Student: What surface does this 92-residue minibinder cover on its target, the TadE-like domain-containing protein from Actinoplanes?

Tutor: A largely hydrophobic stretch of helices, with neighbouring loops and strands. All structures and binding effects here are computed predictions, not experimental measurements.

Student: The target is: MPVLLLIMFGIIDMGRMLQQFIQLTEAAREGARLGALNGSVTDVKTKISGIVGTSVTLTYTTATVCTAGSGIGTDSKIVVQRSYDPITPLIALVQVVGGQNMATITLSATGVMSCVG

The starting binder is: RKILKKLLKIAIKKYKKLKKKAKKSDNKEVKKMAKQFDKQFKKMKKLAKKLIKLEKKKKNKKEAEEIEEAAEALLVEFIAAAIAFMPAQLNQ

The predicted pose of the binder on its target:
């Protein structure tokens, strides 16, 4: 029955997508923690890349770090994106049947940490 | 057939482990994503169990076809939801 294969592949992709999202979220939080300790933006990006893998293409929509002049009530905020590449052919099948130009799924995670004054 | 049941069991076990990790997270967005995926996962698991019962009992062909259509619709809904969910997490 091909339906069982479709269900199994769908569950596998759900698991992989959730795992990658948790990993990216943990990386964004670690990056924000480093930024809250006055780490540079470069240090934050290196840290996050090391956690998710240096081969993963990351896009930062927000990369705000704390400095020595930052006061209490200021935040280090990291918003980082990566692509998700599904193992299953479900994306390709939806594109063919639906006619949508749907190449990749984008995962986005946010980390926020208060500066230490 | 037996290999498919084993793969399904492994996939369910791995997903449950990831869901527990997501529930322990203090991140609202991780919890929200896990809740959305759990909803789809439960529907897919239910259909898979029903298909296994139909094969075991040799139930009629029409019911099996209805389950196939429902499973395909759920997979399409899952892909659409995953795409829509990603942009909603960009701001904050």
């Amino acid at each position: 029955m091909p339906v069982l294969l479709l269900i199994m592949f769908g569950i596998i992709d759900m698991g992989r997508m959730l795992q990658q999202f948790i990993q990216l979220t943990e990386a964004a939080r670690e990056g924000a923690r480093l930024g809250a300790l006055n780490g540079s933006v470069t240090d934050v990006k290196t840290k996050i890349s090391g956690i998710v893998g240096t081969s993963v293409t990351l896009t930062y929509t927000t990369a705000t770090v704390c400095t020595a002049g930052s006061g209490i009530g200021t935040d280090s905020k990291i918003v980082v994106q990566r692509s998700y590449d599904p193992i299953t052919p479900l994306i390709a099948l939806v594109q063919v049947v639906g006619g949508q130009n749907m190449a990749t799924i984008t995962l986005s995670a946010t980390g926020v940490m208060s500066c230490v004054g | 057939r037996k290999i498919l049941k084993k793969l399904l069991k492994i996939a369910i076990k791995k997903y449950k482990k990831l869901k527990k990790k997501a529930k322990k997270s203090d991140n609202k967005e991780v919890k929200k994503m896990a809740k959305q995926f759990d909803k789809q996962f439960k529907k897919m698991k239910k259909l898979a169990k029903k298909l296994i019962k139909l094969e075991k009992k040799k139930k009629n062909k029409k019911e099996a076809e209805e389950i196939e259509e429902a499973a395909e619709a759920l997979l399409v809904e899952f892909i659409a939801a995953a795409i829509a969910f990603m942009p909603a997490q960009l701001n904050q």

It has no reliable placement, so no dependable contacts. Is predicted binding preserved, improved, or reduced following L7→G and I83→Q?

Tutor: Improved, making this the current lead. G7 grazes target M8, and Q83 grazes target M102 to I105. Such light contacts don't explain the gain, and neither mutation can take sole credit.

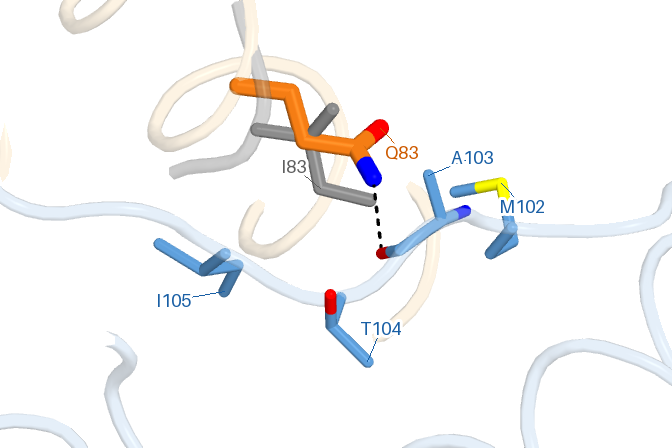
I83→Q beside target M102 to I105, with the old side chain gray, the new one orange and target residues blue. Dashes in these pictures mark polar contacts in a single prediction; the text counts only contacts that most of the models share.

Student: Binder L4 lies against target M1, L4 and L5, and V30 against target F21 and T25. What would you expect from L4→F with V30→K?

Tutor: Expect far weaker binding than the current lead's. The binder no longer docks convincingly. The ring may crowd its site, or lysine's charge may suit a nonpolar neighbourhood poorly.

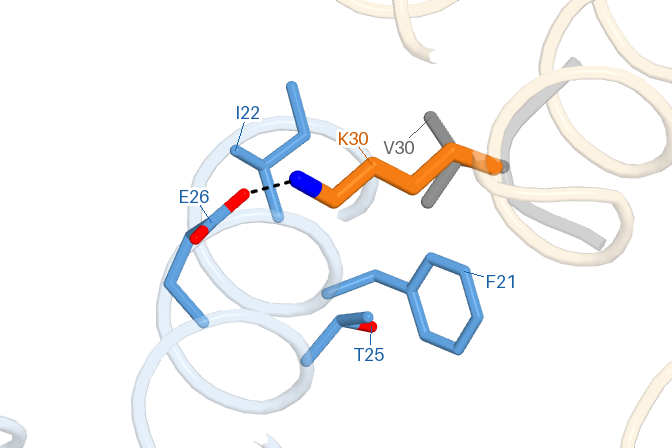
V30→K near target F21, I22, T25 and E26.

Student: E72 touches target V97, and F85 target F21. Is the binder improved by E72→Q with F85→G?

Tutor: It appears not; predicted binding worsens. Q72 only brushes target L6, and G85 holds no lasting contact. Losing the aromatic pairing is a plausible cause.

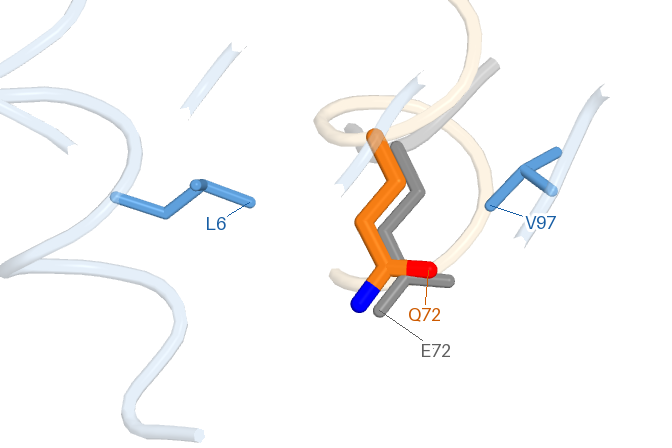
E72→Q with target L6 and V97.

Student: A11 meets target I11, and L51 target V3 and L4. Where do A11→L and L51→F leave predicted binding?

Tutor: About level, so the current lead stays. L11 shifts to target M8 and I12, while F51 keeps the same partners. Gains and losses elsewhere may cancel.

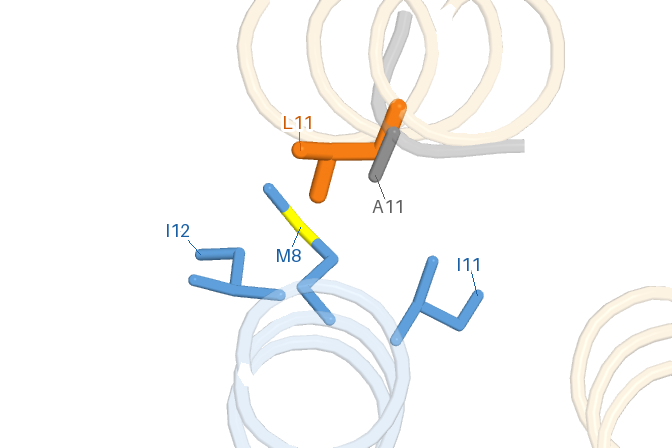
A11→L among target M8, I11 and I12.

Student: K19 skims target L18, and L75 rests on target L6 and L90. What would you expect from K19→R with L75→H?

Tutor: Roughly unchanged binding, and neither is kept. R19 remains peripheral. H75 retains both partners and hydrogen-bonds to the target backbone at L6 and G10, perhaps offsetting the cost of burying a polar ring.

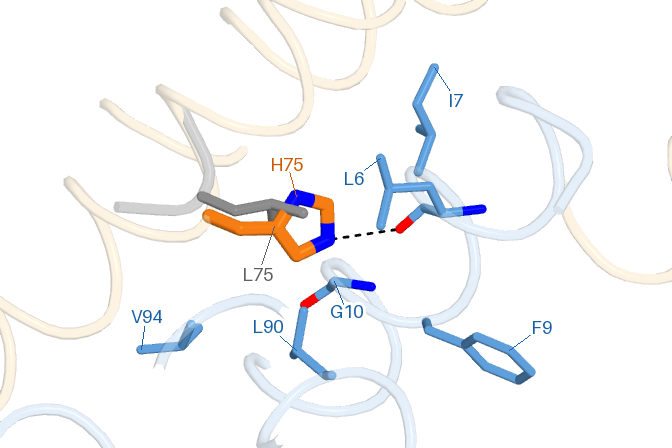
L75→H near target L6, G10 and L90.

Student: M44 contacts target M14. Does M44→L alone improve the binder?

Tutor: It appears so in the predictions, and this becomes the current lead. L44 settles against target I7, and binder F78 gains target L90. Leucine, branched and less flexible, probably fits this hydrophobic helix face better.

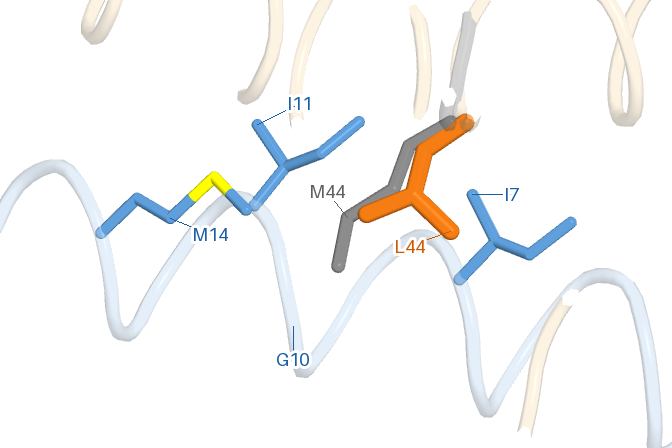
M44→L near target I7, I11 and M14.

Student: E72 now touches target L93, while Q83 touches target M102 and hydrogen-bonds to the target's N101 backbone. Is binding preserved, improved, or reduced by E72→F with Q83→W?

Tutor: Greatly reduced, by prediction. F72 reaches target L90 and L93, and W83 spreads over target M102 to I105. But the hydrogen bond goes, as do contacts with target L4 and L18, so the rings may displace the binder.

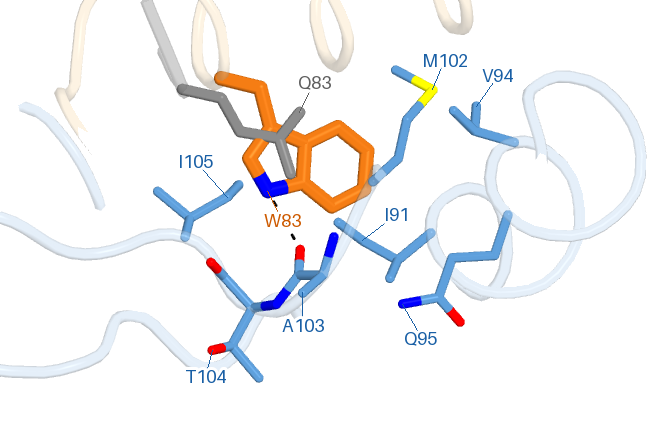
Q83→W beside target M102 to I105.

Student: Binder L4 touches target L4, L5 and M8, and K19 skims target L18. What should I expect from L4→I with K19→E?

Tutor: Weaker binding, likely. I4 loses target M8, E19 stays marginal, and binder F78 loses target D13 and L90. Leucine's shape may fit better, though the charge reversal could also matter.

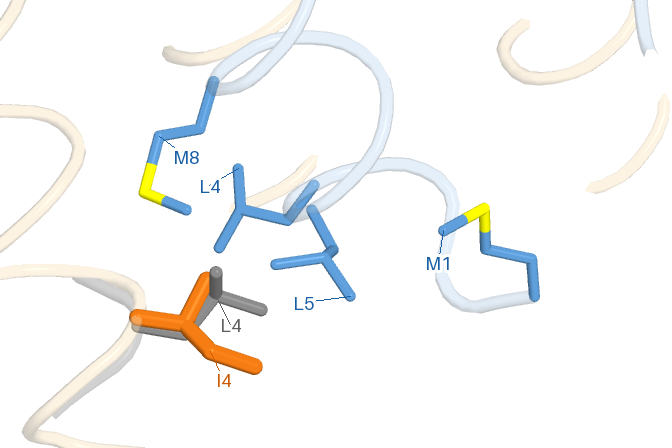
L4→I among target M1, L4, L5 and M8.

Student: V30 sits against target F21, I22 and T25, and L75 against target L6, G10, L90 and L93. Do V30→Y and L75→N help?

Tutor: It appears not; modelled binding worsens. Y30 keeps its partners and hydrogen-bonds to the target's I22 backbone. N75 bonds to the target's L6 backbone but otherwise meets only L90. The new bonds may not repay the lost hydrophobic coverage.

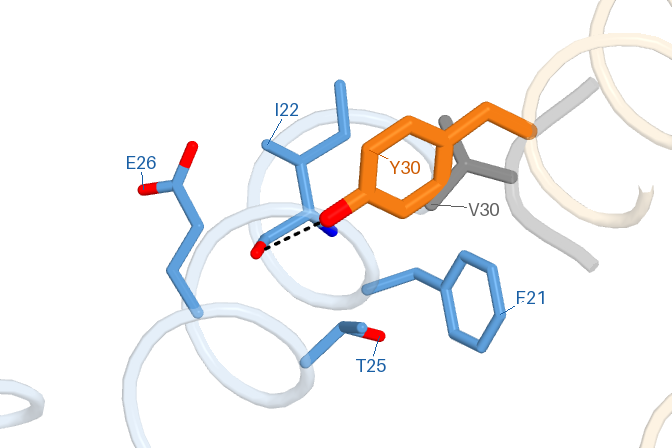
V30→Y near target F21, I22 and T25.

Student: Again E72 touches target L93, and Q83 target N101 and M102. How does binding respond to E72→A with Q83→I?

Tutor: It is predicted to fall sharply, and the placement becomes unreliable. Isoleucine cannot make glutamine's side-chain hydrogen bond, and alanine has little reach; either could matter.

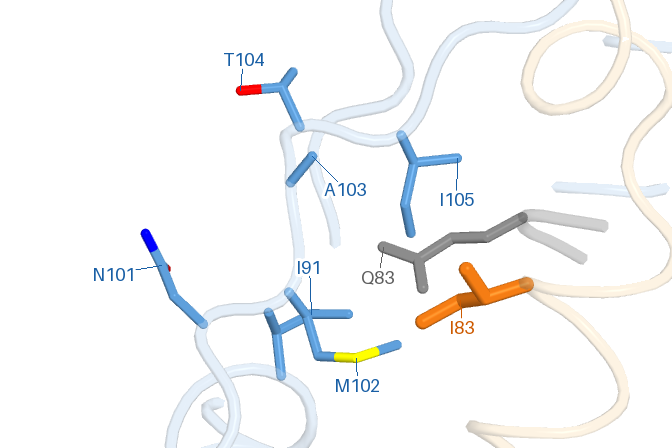
Q83→I near target N101 to I105.

Student: E68 touches target V3, and Q83 still holds target N101 and M102. What would you expect from E68→Y with Q83→Y?

Tutor: Expect much the same binding, leaving the current lead in place. Y68 adds target L6, and Y83 lies against target V97, G98 and M102. So the N101 bond seems dispensable, and a ring at 83 can be tolerated.

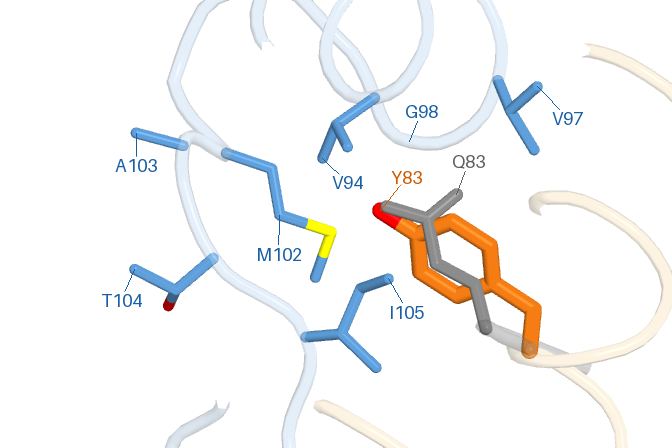
Q83→Y near target V97, G98 and M102.

Student: A22 contacts target L18, and A71 target I7. Is the binder improved by A22→G with A71→I?

Tutor: Apparently not; computed binding declines. G22 merely grazes target I22. I71 adds target V3, but binder L8 and L51 lose target L4. Glycine may loosen the helix, or isoleucine may wedge the surfaces apart.

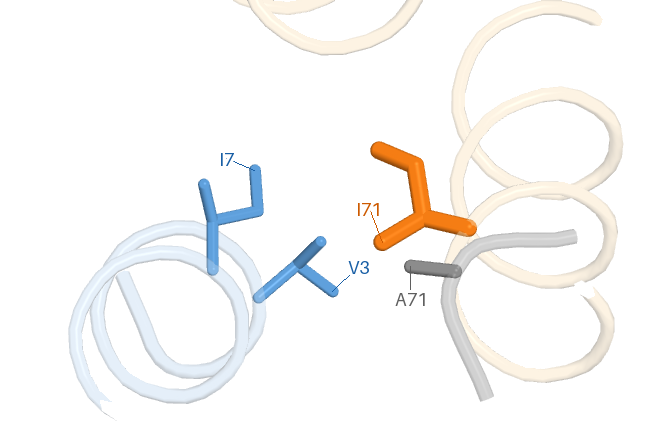
A71→I against target V3 and I7.

Student: A80 has no lasting target contact, and loop residue M86 lies on target T106 and L107. Is binding preserved, improved, or reduced following A80→K and M86→G?

Tutor: Improved, in the model, and both join the current lead. K80 reaches target M102. G86 makes only light contact, but binder F85 gains a backbone-to-backbone hydrogen bond with target S108, and P87 meets target Q81. Glycine may let the chain approach the strand.

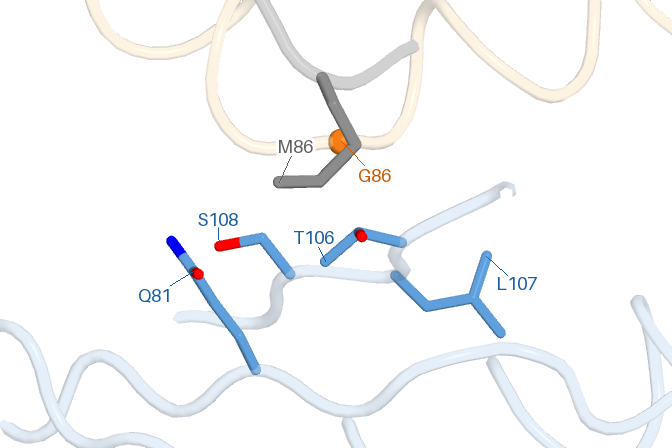
M86→G beside target Q81 and T106 to S108.

Student: K56 makes no regular target contact, and L75 touches target L6 and L90. What would you expect from K56→A with L75→V?

Tutor: Probably weaker binding. A56 stays uninvolved, and V75 keeps only target L90. Valine seems too short to bridge the two target helices as leucine and histidine do.

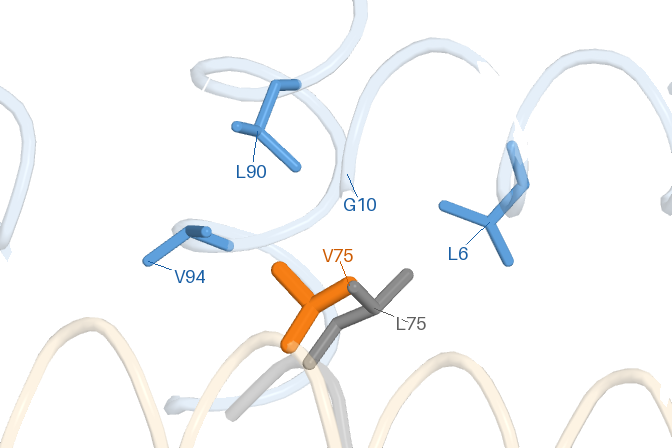
L75→V near target L6 and L90.

Student: Y15 rests on target M14, and loop residue N27 on target T25. Do Y15→F and N27→S improve the binder?

Tutor: Predictions say so, and this is now the current lead. F15 keeps target M14, which L44 also gains. S27 brushes target T25 and R29, and binder D26's backbone hydrogen-bonds to that arginine. Shedding a hydroxyl near nonpolar residues may help, as may a resettled loop.

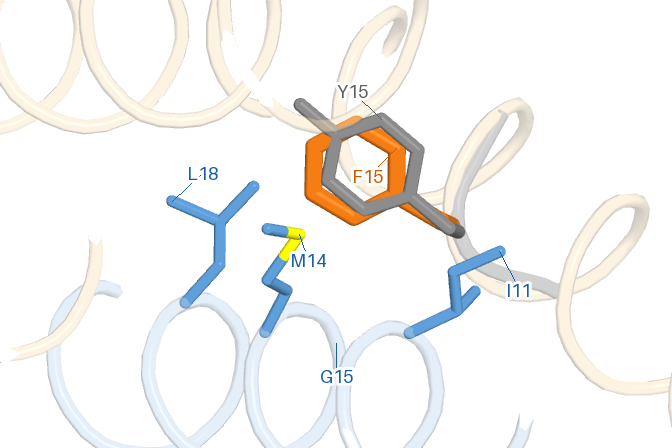
Y15→F near target I11, M14, G15 and L18.

Student: K14 has no persistent target contact, and V76 touches target V94. What happens to binding with K14→E and V76→I?

Tutor: It is predicted to drop. E14 remains uninvolved, I76 keeps target V94, and binder P87 loses target Q81. The unchanged local contacts leave the cause unclear.

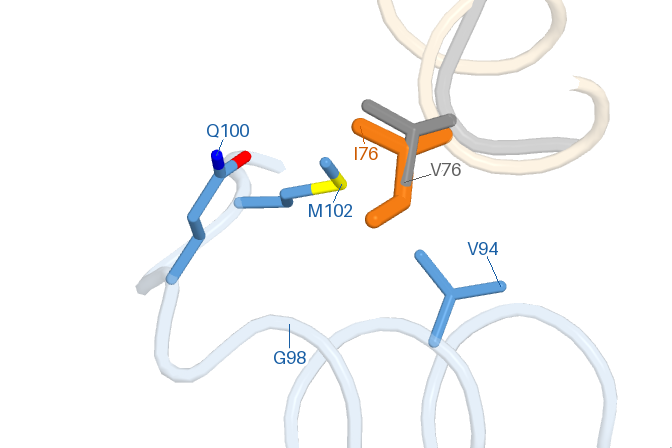
V76→I beside target V94.

Student: A71 meets target I7, and F78 spans target D13, M14, M17 and L90. What would you expect from A71→H with F78→I?

Tutor: Expect much weaker binding. H71 touches target V3, L6 and I7, but I78 retains only target M14. Isoleucine probably cannot fill the ring's space, and histidine may add crowding.

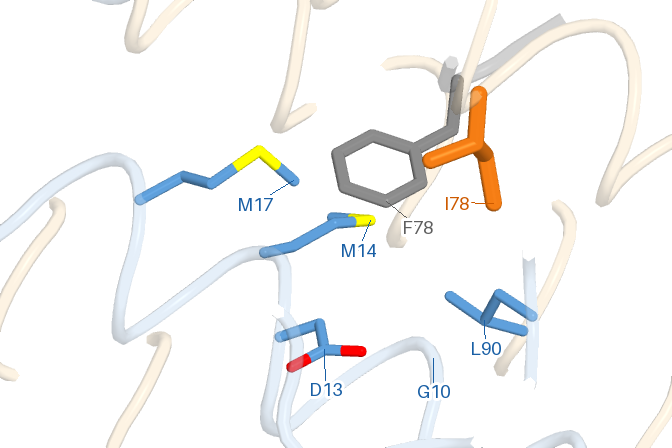
F78→I among target D13, M14, M17 and L90.

Student: Which design comes out best, and what does this target want?

Tutor: The one carrying L7→G, Y15→F, N27→S, M44→L, A80→K, I83→Q and M86→G. It has a confident modelled interface and far better predicted binding than the start: RKILKKGLKIAIKKFKKLKKKAKKSDSKEVKKMAKQFDKQFKKLKKLAKKLIKLEKKKKNKKEAEEIEEAAEALLVEFIKAAQAFGPAQLNQ

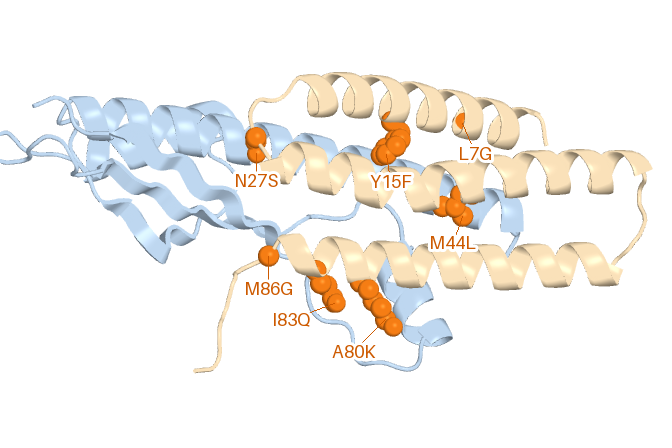
The final complex, target pale blue and binder pale orange, with side chains differing from the start as orange spheres.

Tutor: The predictions favor a broad, closely fitted hydrophobic face. Binder L4, L44 and L51 cover the start of the target's first helix; F15, F37 and F78 gather around target M14; V30 and F85 meet target F21; and L75 bridges target L6 and L90. At the edges, they favor backbone hydrogen bonds from binder D26 to target R29, F85 to target S108, and G86 to target T106.

They lean toward leucine at binder positions 4, 44 and 75, alanine at 22 and 71, glutamate at 72, and glutamine or tyrosine at 83. Avoid shortening 75, removing the rings at 78 or 85, or enlarging 30 or 71. Only M44→L appears on its own, so the other preferences are inferences from paired mutations.